Target, the serum response factor homolog from the Meloidogyne incognita group (possibly a single domain of it): GAGSSNCILLPNGKKTKGRVKIKMEYIGNKLRRYTTFSKRKTGIMKKANELSTLTGTQVLLLVASETGHVYAFATSKLKPMILSEPGKQLIQNCLNATEVFPLFPF

Starting design, a 70-residue minibinder: MEEKIKLSISVIKDENGKKLFLPSFIVEVGNNAILSLPRPFESIEELEEYLKKNPETQKEFYEYAKKFLE

The predicted pose of the binder on its target:
């Protein structure tokens, strides 16, 4: 900004913007974390749409919240991955799995 | 193209084969889709109660989806 009177990100996470630098670490405050998640999710979804629109590429973006709520964006050829019952089944299976296996599961 | 929110309910199964009901809020923008999957529910009645207790969910998703139309 033009000066040092820029806004500070408050614990509730919805306040003003300015010179606030967000450290790249897990956010401990629950409300601030959820607000940050919402804003960042919207931003990357918008970028995914821009990328596919500007370059004609196929994009799948899948974001699962801390509570398991899934937000997704898919271009035409990739829509079945999130709209079909087998695709949704796979997503739910992955989210309910206890831990991911190593790169070579067999 | 006109964009509309669609609520779709899919039937999926848990690891024991029990049927679960998975709601999806969907907006199609051109050939692309934006989707929200809150969570699976064990019955239609449970899903209906969730929607009644969370009336803002559909409106919030619609307002979120509209940002892609700018």
């Amino acid at each position: 900004g033009a000066g040092s009177s820029n806004c500070i990100l408050l614990p509730n996470g919805k306040k003003t913007k300015g010179r606030v630098k967000i450290k790249m670490e897990y956010i401990g405050n629950k409300l601030r974390r959820y607000t940050t998640f919402s804003k960042r999710k919207t931003g990357i979804m918008k970028k995914a749409n821009e990328l596919s629109t500007l370059t004609g590429t196929q994009v799948l973006l899948l974001v699962a919240s801390e509570t398991g709520h899934v937000y997704a964006f898919a271009t035409s050829k990739l829509k079945p991955m999130i709209l079909s019952e087998p695709g949704k089944q796979l997503i739910q299976n992955c989210l309910n799995a206890t831990e991911v296996f190593p790169l070579f599961p067999f | 193209m006109e964009e509309k929110i669609k609520l779709s309910i899919s039937v999926i199964k848990d690891e024991n084969g029990k049927k679960l009901f998975l709601p999806s809020f969907i907006v199609e923008v051109g050939n692309n889709a934006i989707l929200s999957l809150p969570r699976p529910f064990e019955s239609i009645e449970e899903l209906e109660e969730y929607l009644k207790k969370n009336p803002e969910t559909q409106k919030e998703f619609y307002e979120y989806a509209k940002k892609f139309l700018e």

The site is a target strand running from His69 to Ala74, together with the helices beside it. The binder's third strand pairs with it, with Ala33, Leu35 and Leu37 making backbone hydrogen bonds to target Ala74, Ala72 and Val70. The binder's first two strands lie against the helical stretch from target Lys79 to Gln92. Its second helix rests Tyr64 and Phe68 on another target helix, at Thr42, Met45 and Lys46. All structures and binding outcomes described here are computed, and none is measured.

With Leu35Lys, the variant is expected to be a much weaker binder than the starting design. Leu35 sits in the middle of the paired strand and packs against target Ala72 and Ile82. The lysine variant has no reliably modelled binding pose, so its contacts cannot be read. A likely cause is the cost of burying a charge among nonpolar side chains.

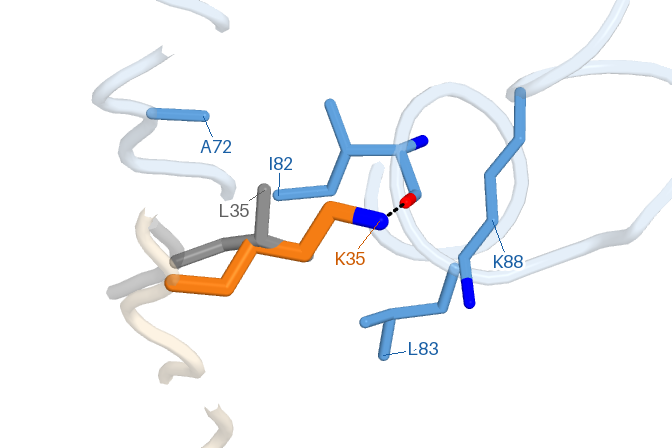
Leu35Lys, with the old side chain in gray, the new one in orange, and target Ala72, Ile82, Leu83 and Lys88 in blue. The close-ups each come from a single predicted structure, whose polar contacts are dashed; only those that persist from model to model count as bonds in the text.

Pro38Asn is expected to give a weaker binder than the starting design. Pro38, in the loop just after the third strand, lies against target His69, whereas asparagine only grazes His69 and Gln92. Proline offers a small nonpolar surface and restricts the backbone, and losing either could matter here.

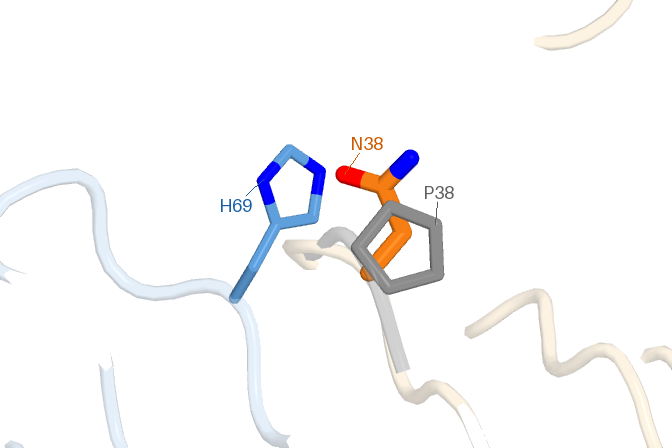
Pro38Asn beside target His69.

Glu70Phe leaves expected binding about where it is. Neither side chain keeps a steady contact with the target from the binder's C-terminal position, so the aromatic ring appears to have nothing to pack against. The starting design remains the best design so far.

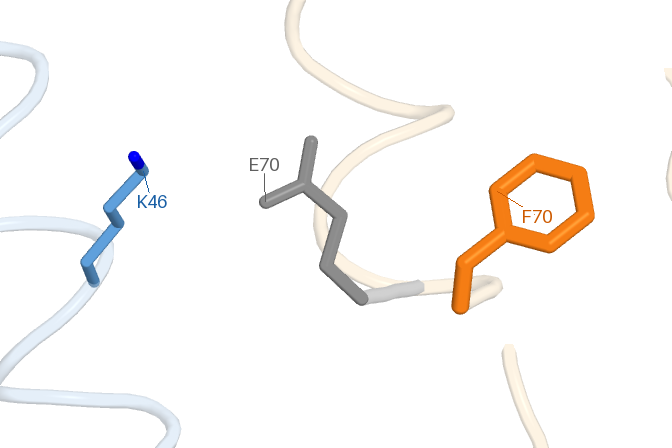
Pro38's downstream substitution Glu70Phe, shown with target Lys46.

Combining Ser10Leu, Ser24Thr, Asn31Asp and Ala33Pro is expected to make a far weaker binder. In the starting design, both serines hydrogen-bond to target Lys88, the backbone of Asn31 bonds to Ser76 and Lys79, and Ala33 pairs with Ala74. The variant cannot be placed on the target with confidence. Proline lacks the amide hydrogen used in strand pairing, which makes Ala33Pro a reasonable suspect, but the four effects cannot be separated.

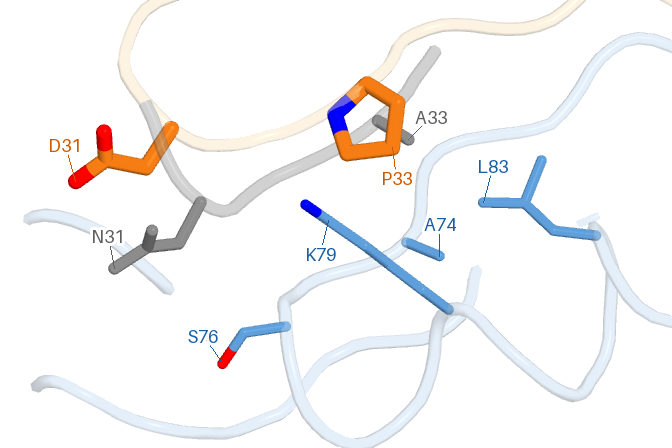
Ala33Pro and Asn31Asp near target Ala74, Ser76, Lys79 and Leu83.

The Ser24Tyr variant is expected to be a weaker binder than the starting design. Ser24, on the second strand, hydrogen-bonds to target Lys88. Tyrosine packs against that lysine instead, and binder Pro40 loses its contact with target Gln92. The large ring may fit this spot less well than a small hydroxyl does.

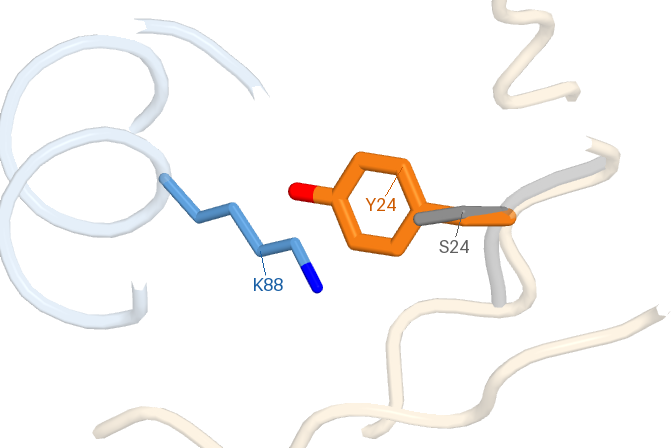
Ser24Tyr next to target Lys88.

Leu37Met is expected to make a stronger binder, and this variant becomes the best design so far. Methionine keeps the backbone pairing with target Val70 and the packing on Val70 and Lys88, and it also reaches Ile91. Its longer, unbranched side chain probably fills the nonpolar space between the target's strand and helix more fully.

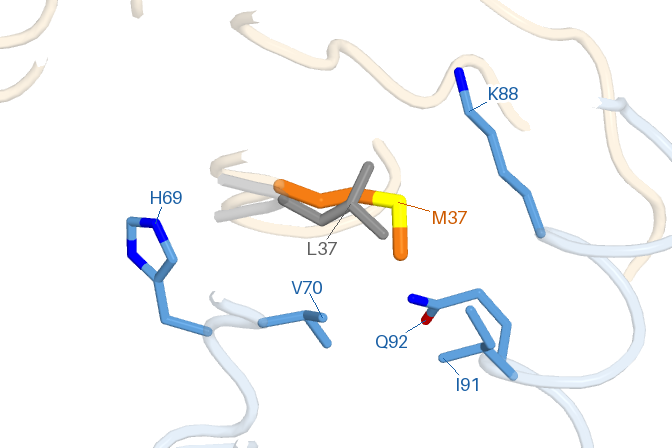
Leu37Met among target Val70, Lys88 and Ile91.

Ser8Pro, Asn32Ser, Met37Gly and Lys67Ala together give what is expected to be a much weaker binder than the Leu37Met design. Glycine still pairs with target Val70 and adds a backbone bond to His69, but all side-chain packing at position 37 disappears. Ser32 keeps target Phe73 and loses Thr75, while positions 8 and 67 are marginal contacts before and after. Elsewhere, binder Ser36 gains packing on Tyr71, but hydrogen bonds to Glu85, Lys88 and Lys79 are lost. The emptied space at 37 and a proline in the first strand could both contribute.

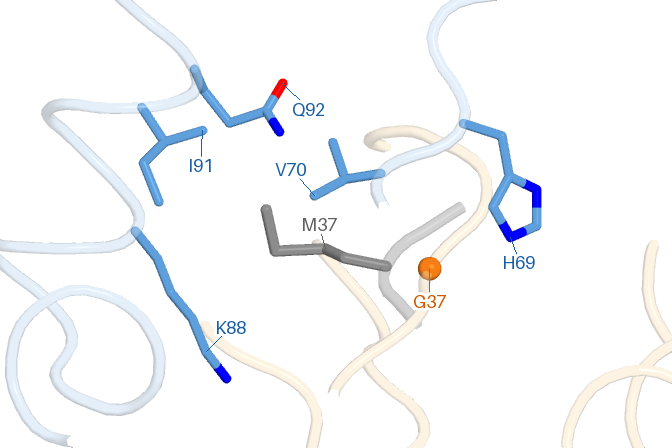
Met37Gly with target His69, Val70, Lys88 and Ile91.

Ile34Met is expected to bind about as well as the best design so far, and is not kept. Although position 34 is on the paired strand, both side chains only brush target Ala72 and Phe73. Neighboring side chains on a strand point to opposite faces, so this one probably misses the space used by binder residues 35 and 37.

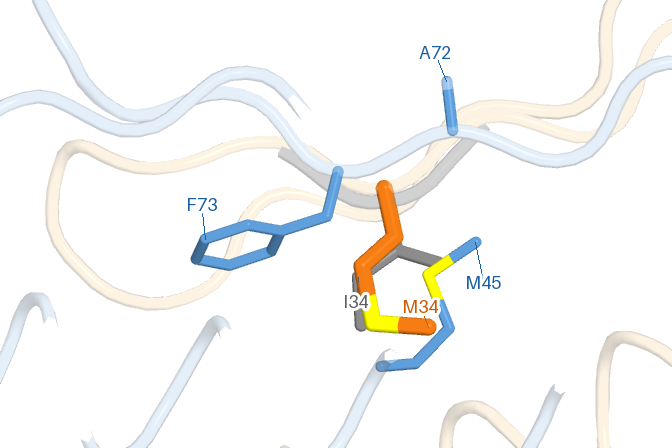
Ile34Met near target Met45, Ala72 and Phe73.

A weaker binder is expected from Pro38Met, so Pro38 stays. Methionine packs on target His69 as proline does, and binder Ser36 gains a contact with Tyr71. However, three hydrogen bonds go: binder Val11 to target Glu85, Ser24 to Lys88, and Ser36 to His69. With asparagine also unfavorable, proline's value in this setting may lie in shaping the loop.

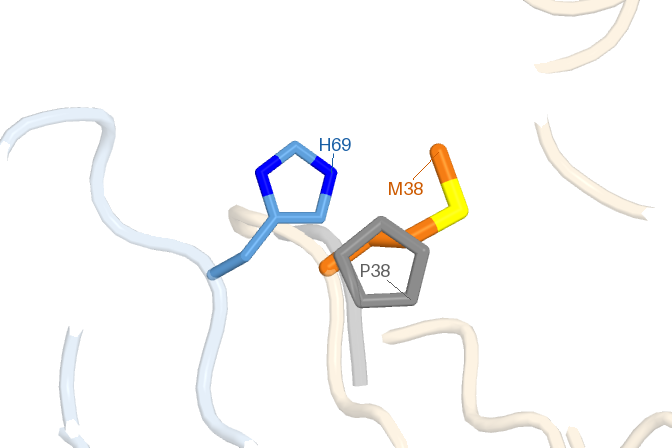
Pro38Met against target His69.

Leu35Trp is expected to be a far weaker binder than the best design so far. Tryptophan retains the contacts with target Ala72 and Ile82 and extends to Ala74 and Lys79, and binder Ile12 picks up Lys88. Meanwhile, binder Ile26 leaves target Leu83, Met37 leaves Ile91, and Ser24 loses its bond to Lys88. The bulky ring seems to wedge the surfaces apart, gaining contacts at its neighbors' expense.

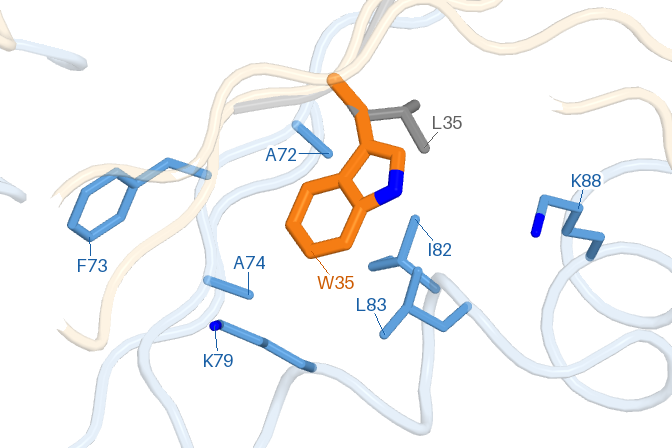
Leu35Trp among target Ala72, Ala74, Lys79 and Ile82.

Glu28Met makes no clear difference to expected binding and is not carried forward. The second strand's salt bridge to target Lys79 gives way to methionine packing on the same lysine, and binder Asn32 gains a hydrogen bond to the backbone of Ser76. The salt bridge appears replaceable, perhaps because lysine offers a hydrocarbon stem as well as a charge.

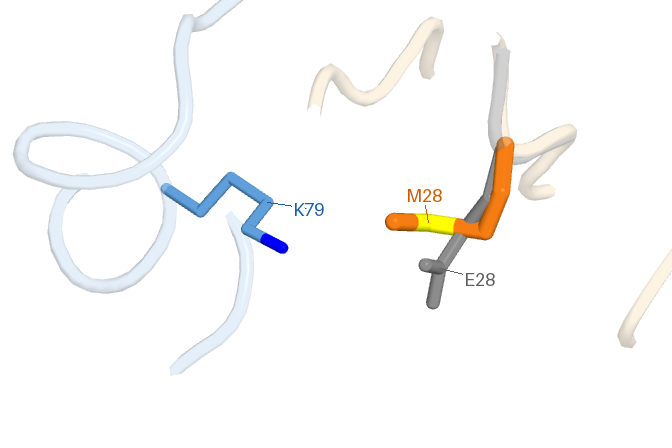
Glu28Met beside target Lys79.

The variant with Ile12Glu, Asn32Tyr, Ser36Asn and Tyr64Glu is expected to be a much weaker binder. Ile12 packs on target Gln89 and Gln92, but glutamate hardly reaches Gln89. Glu64 has no lasting contact where tyrosine lies on Thr42 and Met45. Tyr32 keeps Phe73 and trades Thr75 for Asn49, and Asn36 preserves the bond to His69. On the first strand, Ser10 switches its hydrogen bond from target Lys88 to Glu85, and Val11 and Lys13 lose their backbone bonds to the helix. Putting charges at two packing positions is a plausible cause, though neither is tested alone.

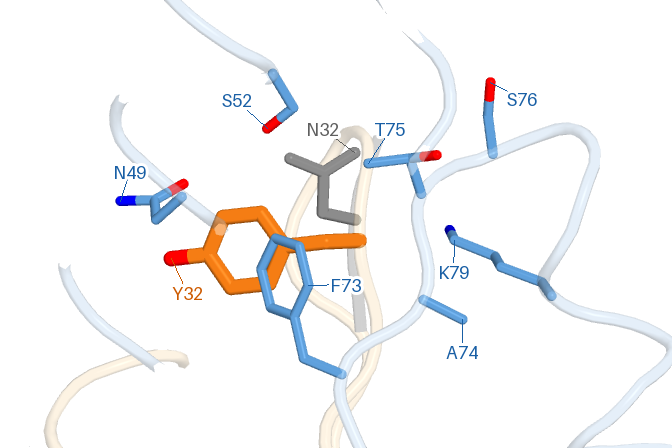
Asn32Tyr near target Asn49, Phe73 and Thr75.

With Lys13Tyr, Leu35Val, Pro38Met and Phe68Val, the variant is expected to be a stronger binder than the Leu37Met design, and all four are carried forward. Tyr13 keeps the backbone bond to target Gln89, and Met38 still packs on His69. Val35 keeps its pairing with Ala72 and its packing on Ile82, but no longer packs on Ala72. Val68 holds Met45 and gives up Lys46. Elsewhere, binder Met37 gains Ile82, Asn31 packs on Ser76, Tyr64 moves from Met45 to Tyr71, and Pro40 leaves Gln92.

Smaller side chains at 35 and 68 may let the binder settle differently, and valine is well suited to strands. No single substitution can take the credit. Pro38Met is unfavorable alone, so either its cost is outweighed here or it depends on its surroundings.

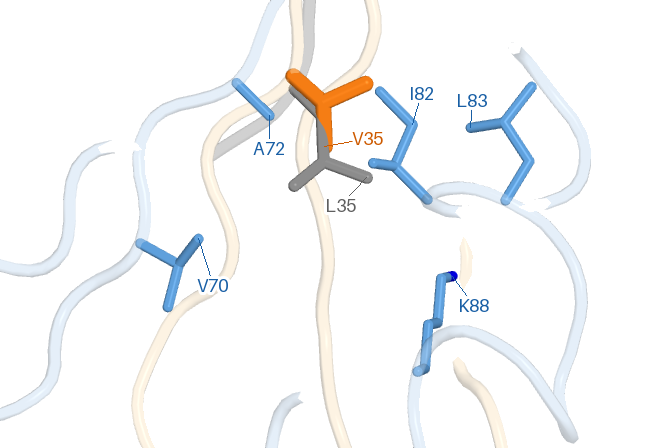
Leu35Val with target Val70, Ala72 and Ile82.

Ile12Val is expected to be neither a stronger nor a weaker binder than this new best design, so Ile12 stays. Valine keeps target Gln89 and exchanges Gln92 for Lys88. Either branched nonpolar side chain seems able to rest on the stems of these long polar residues.

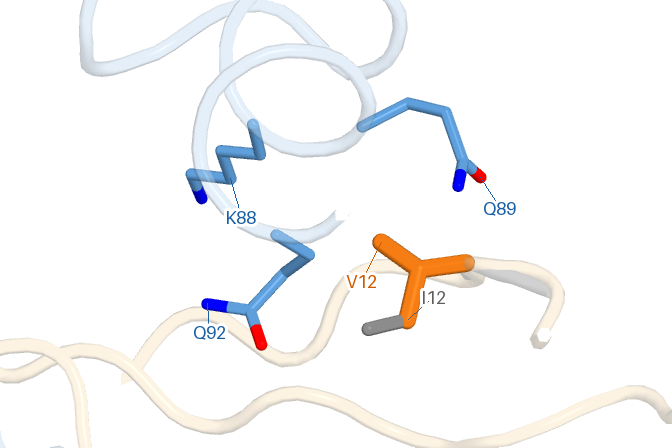
Ile12Val against target Lys88, Gln89 and Gln92.

Expected binding is also little changed by Asn31Asp, which is not kept. This loop residue still packs on target Ser76 and bonds through its backbone to Lys79, although the backbone pairing with Ser76 is lost. Its tolerance here suggests that it is not the main problem in the earlier variant containing Ala33Pro, though the background differs.

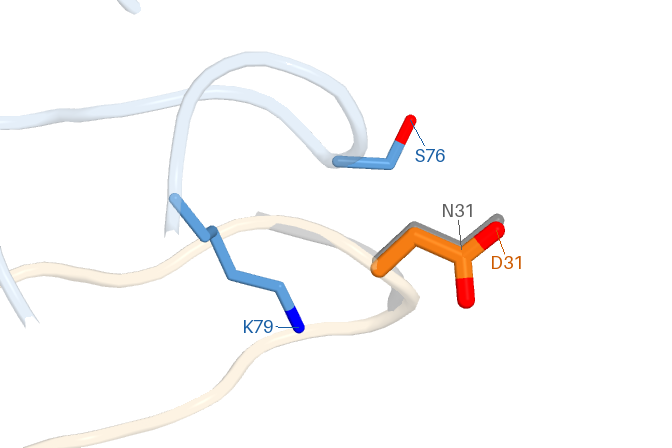
Asn31Asp near target Ser76 and Lys79.

Asn32Lys is expected to be a binder of similar strength, and Asn32 is retained. Lysine keeps target Phe73, drops Thr75, and reaches across to hydrogen-bond with Asn49 and Thr53. The backbone of binder Val68 also bonds to Asn49, but Asn31 loses its packing on Ser76 and its bond to Lys79. The gains and losses may roughly cancel.

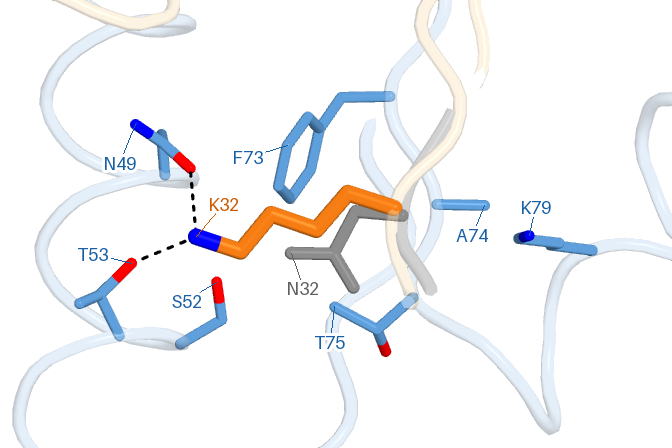
Asn32Lys with target Asn49, Thr53, Phe73 and Thr75.

Glu3Leu yields a variant expected to be a stronger binder, and it becomes the best design so far. Position 3 is in a loop near the binder's N-terminus, and neither side chain makes a steady contact with the target. The contacts do not explain the gain.

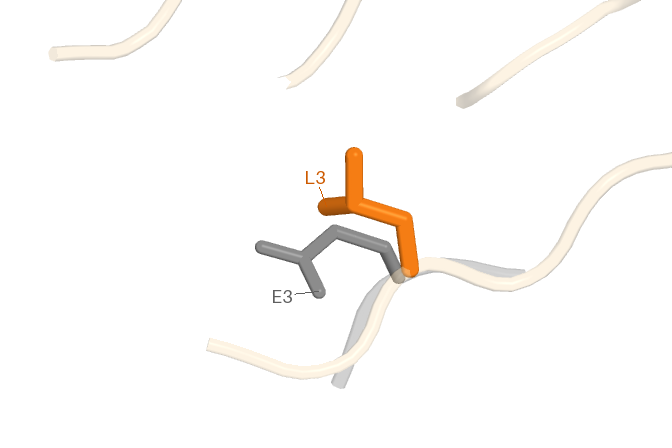
Glu3Leu, with no target residue close enough to be drawn.

For Tyr64Asn, expected binding is about level with that of the Glu3Leu design, so Tyr64 stays. Tyrosine packs on target Lys41, Thr42 and Tyr71, while asparagine hydrogen-bonds to Lys41 and Thr42. Polar contacts can apparently stand in for the ring on this part of the target.

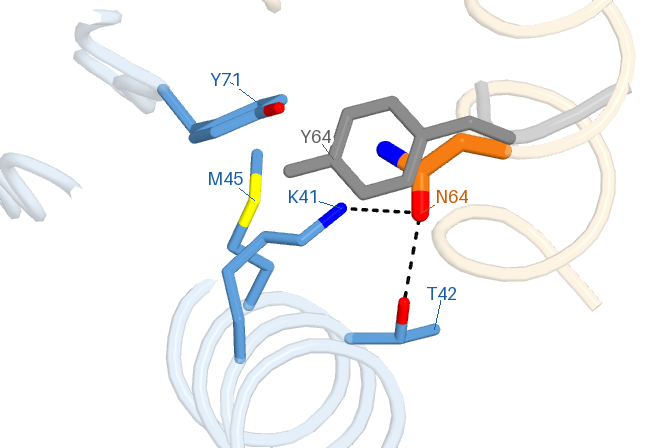
Tyr64Asn near target Lys41, Thr42 and Tyr71.

The best design overall carries Glu3Leu, Lys13Tyr, Leu35Val, Leu37Met, Pro38Met and Phe68Val. It is expected to be a much stronger binder than the starting design, and its interface is modelled with confidence.

Final design: MELKIKLSISVIYDENGKKLFLPSFIVEVGNNAIVSMMRPFESIEELEEYLKKNPETQKEFYEYAKKVLE

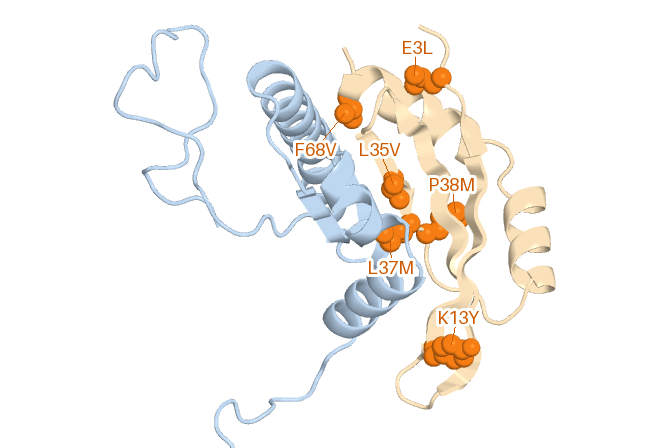
The final complex, with the target in pale blue, the binder in pale orange, and side chains that differ from the start as orange spheres.

For this target, the predictions favor a binder strand that pairs with Val70, Ala72 and Ala74 through binder positions 37, 35 and 33, with nonpolar side chains facing the adjacent helix. Position 37 does best with methionine, which packs on target Val70, Ile82 and Lys88 in the final model. Position 35 suits a modest nonpolar residue, leucine or valine, against Ile82. Lysine and tryptophan there are strongly disfavored. Proline in the binder's strands and glycine at 37 are also worth avoiding, although that evidence comes only from combined substitutions.

Around this core, the predictions favor isoleucine or valine at binder position 12, serine over tyrosine at 24, and first-strand hydrogen bonds to target Glu85, Lys88 and Gln89. Proline at 38 is preferred to either single replacement, though methionine is accommodated alongside other changes. Position 64 accepts tyrosine or asparagine, and positions 28, 31, 32, 34 and 70 each tolerate a replacement. Leucine at 3 is favored for reasons the interface does not show. A new contact is no guarantee of better predicted binding, particularly when a bulky side chain gains it while its neighbors lose theirs.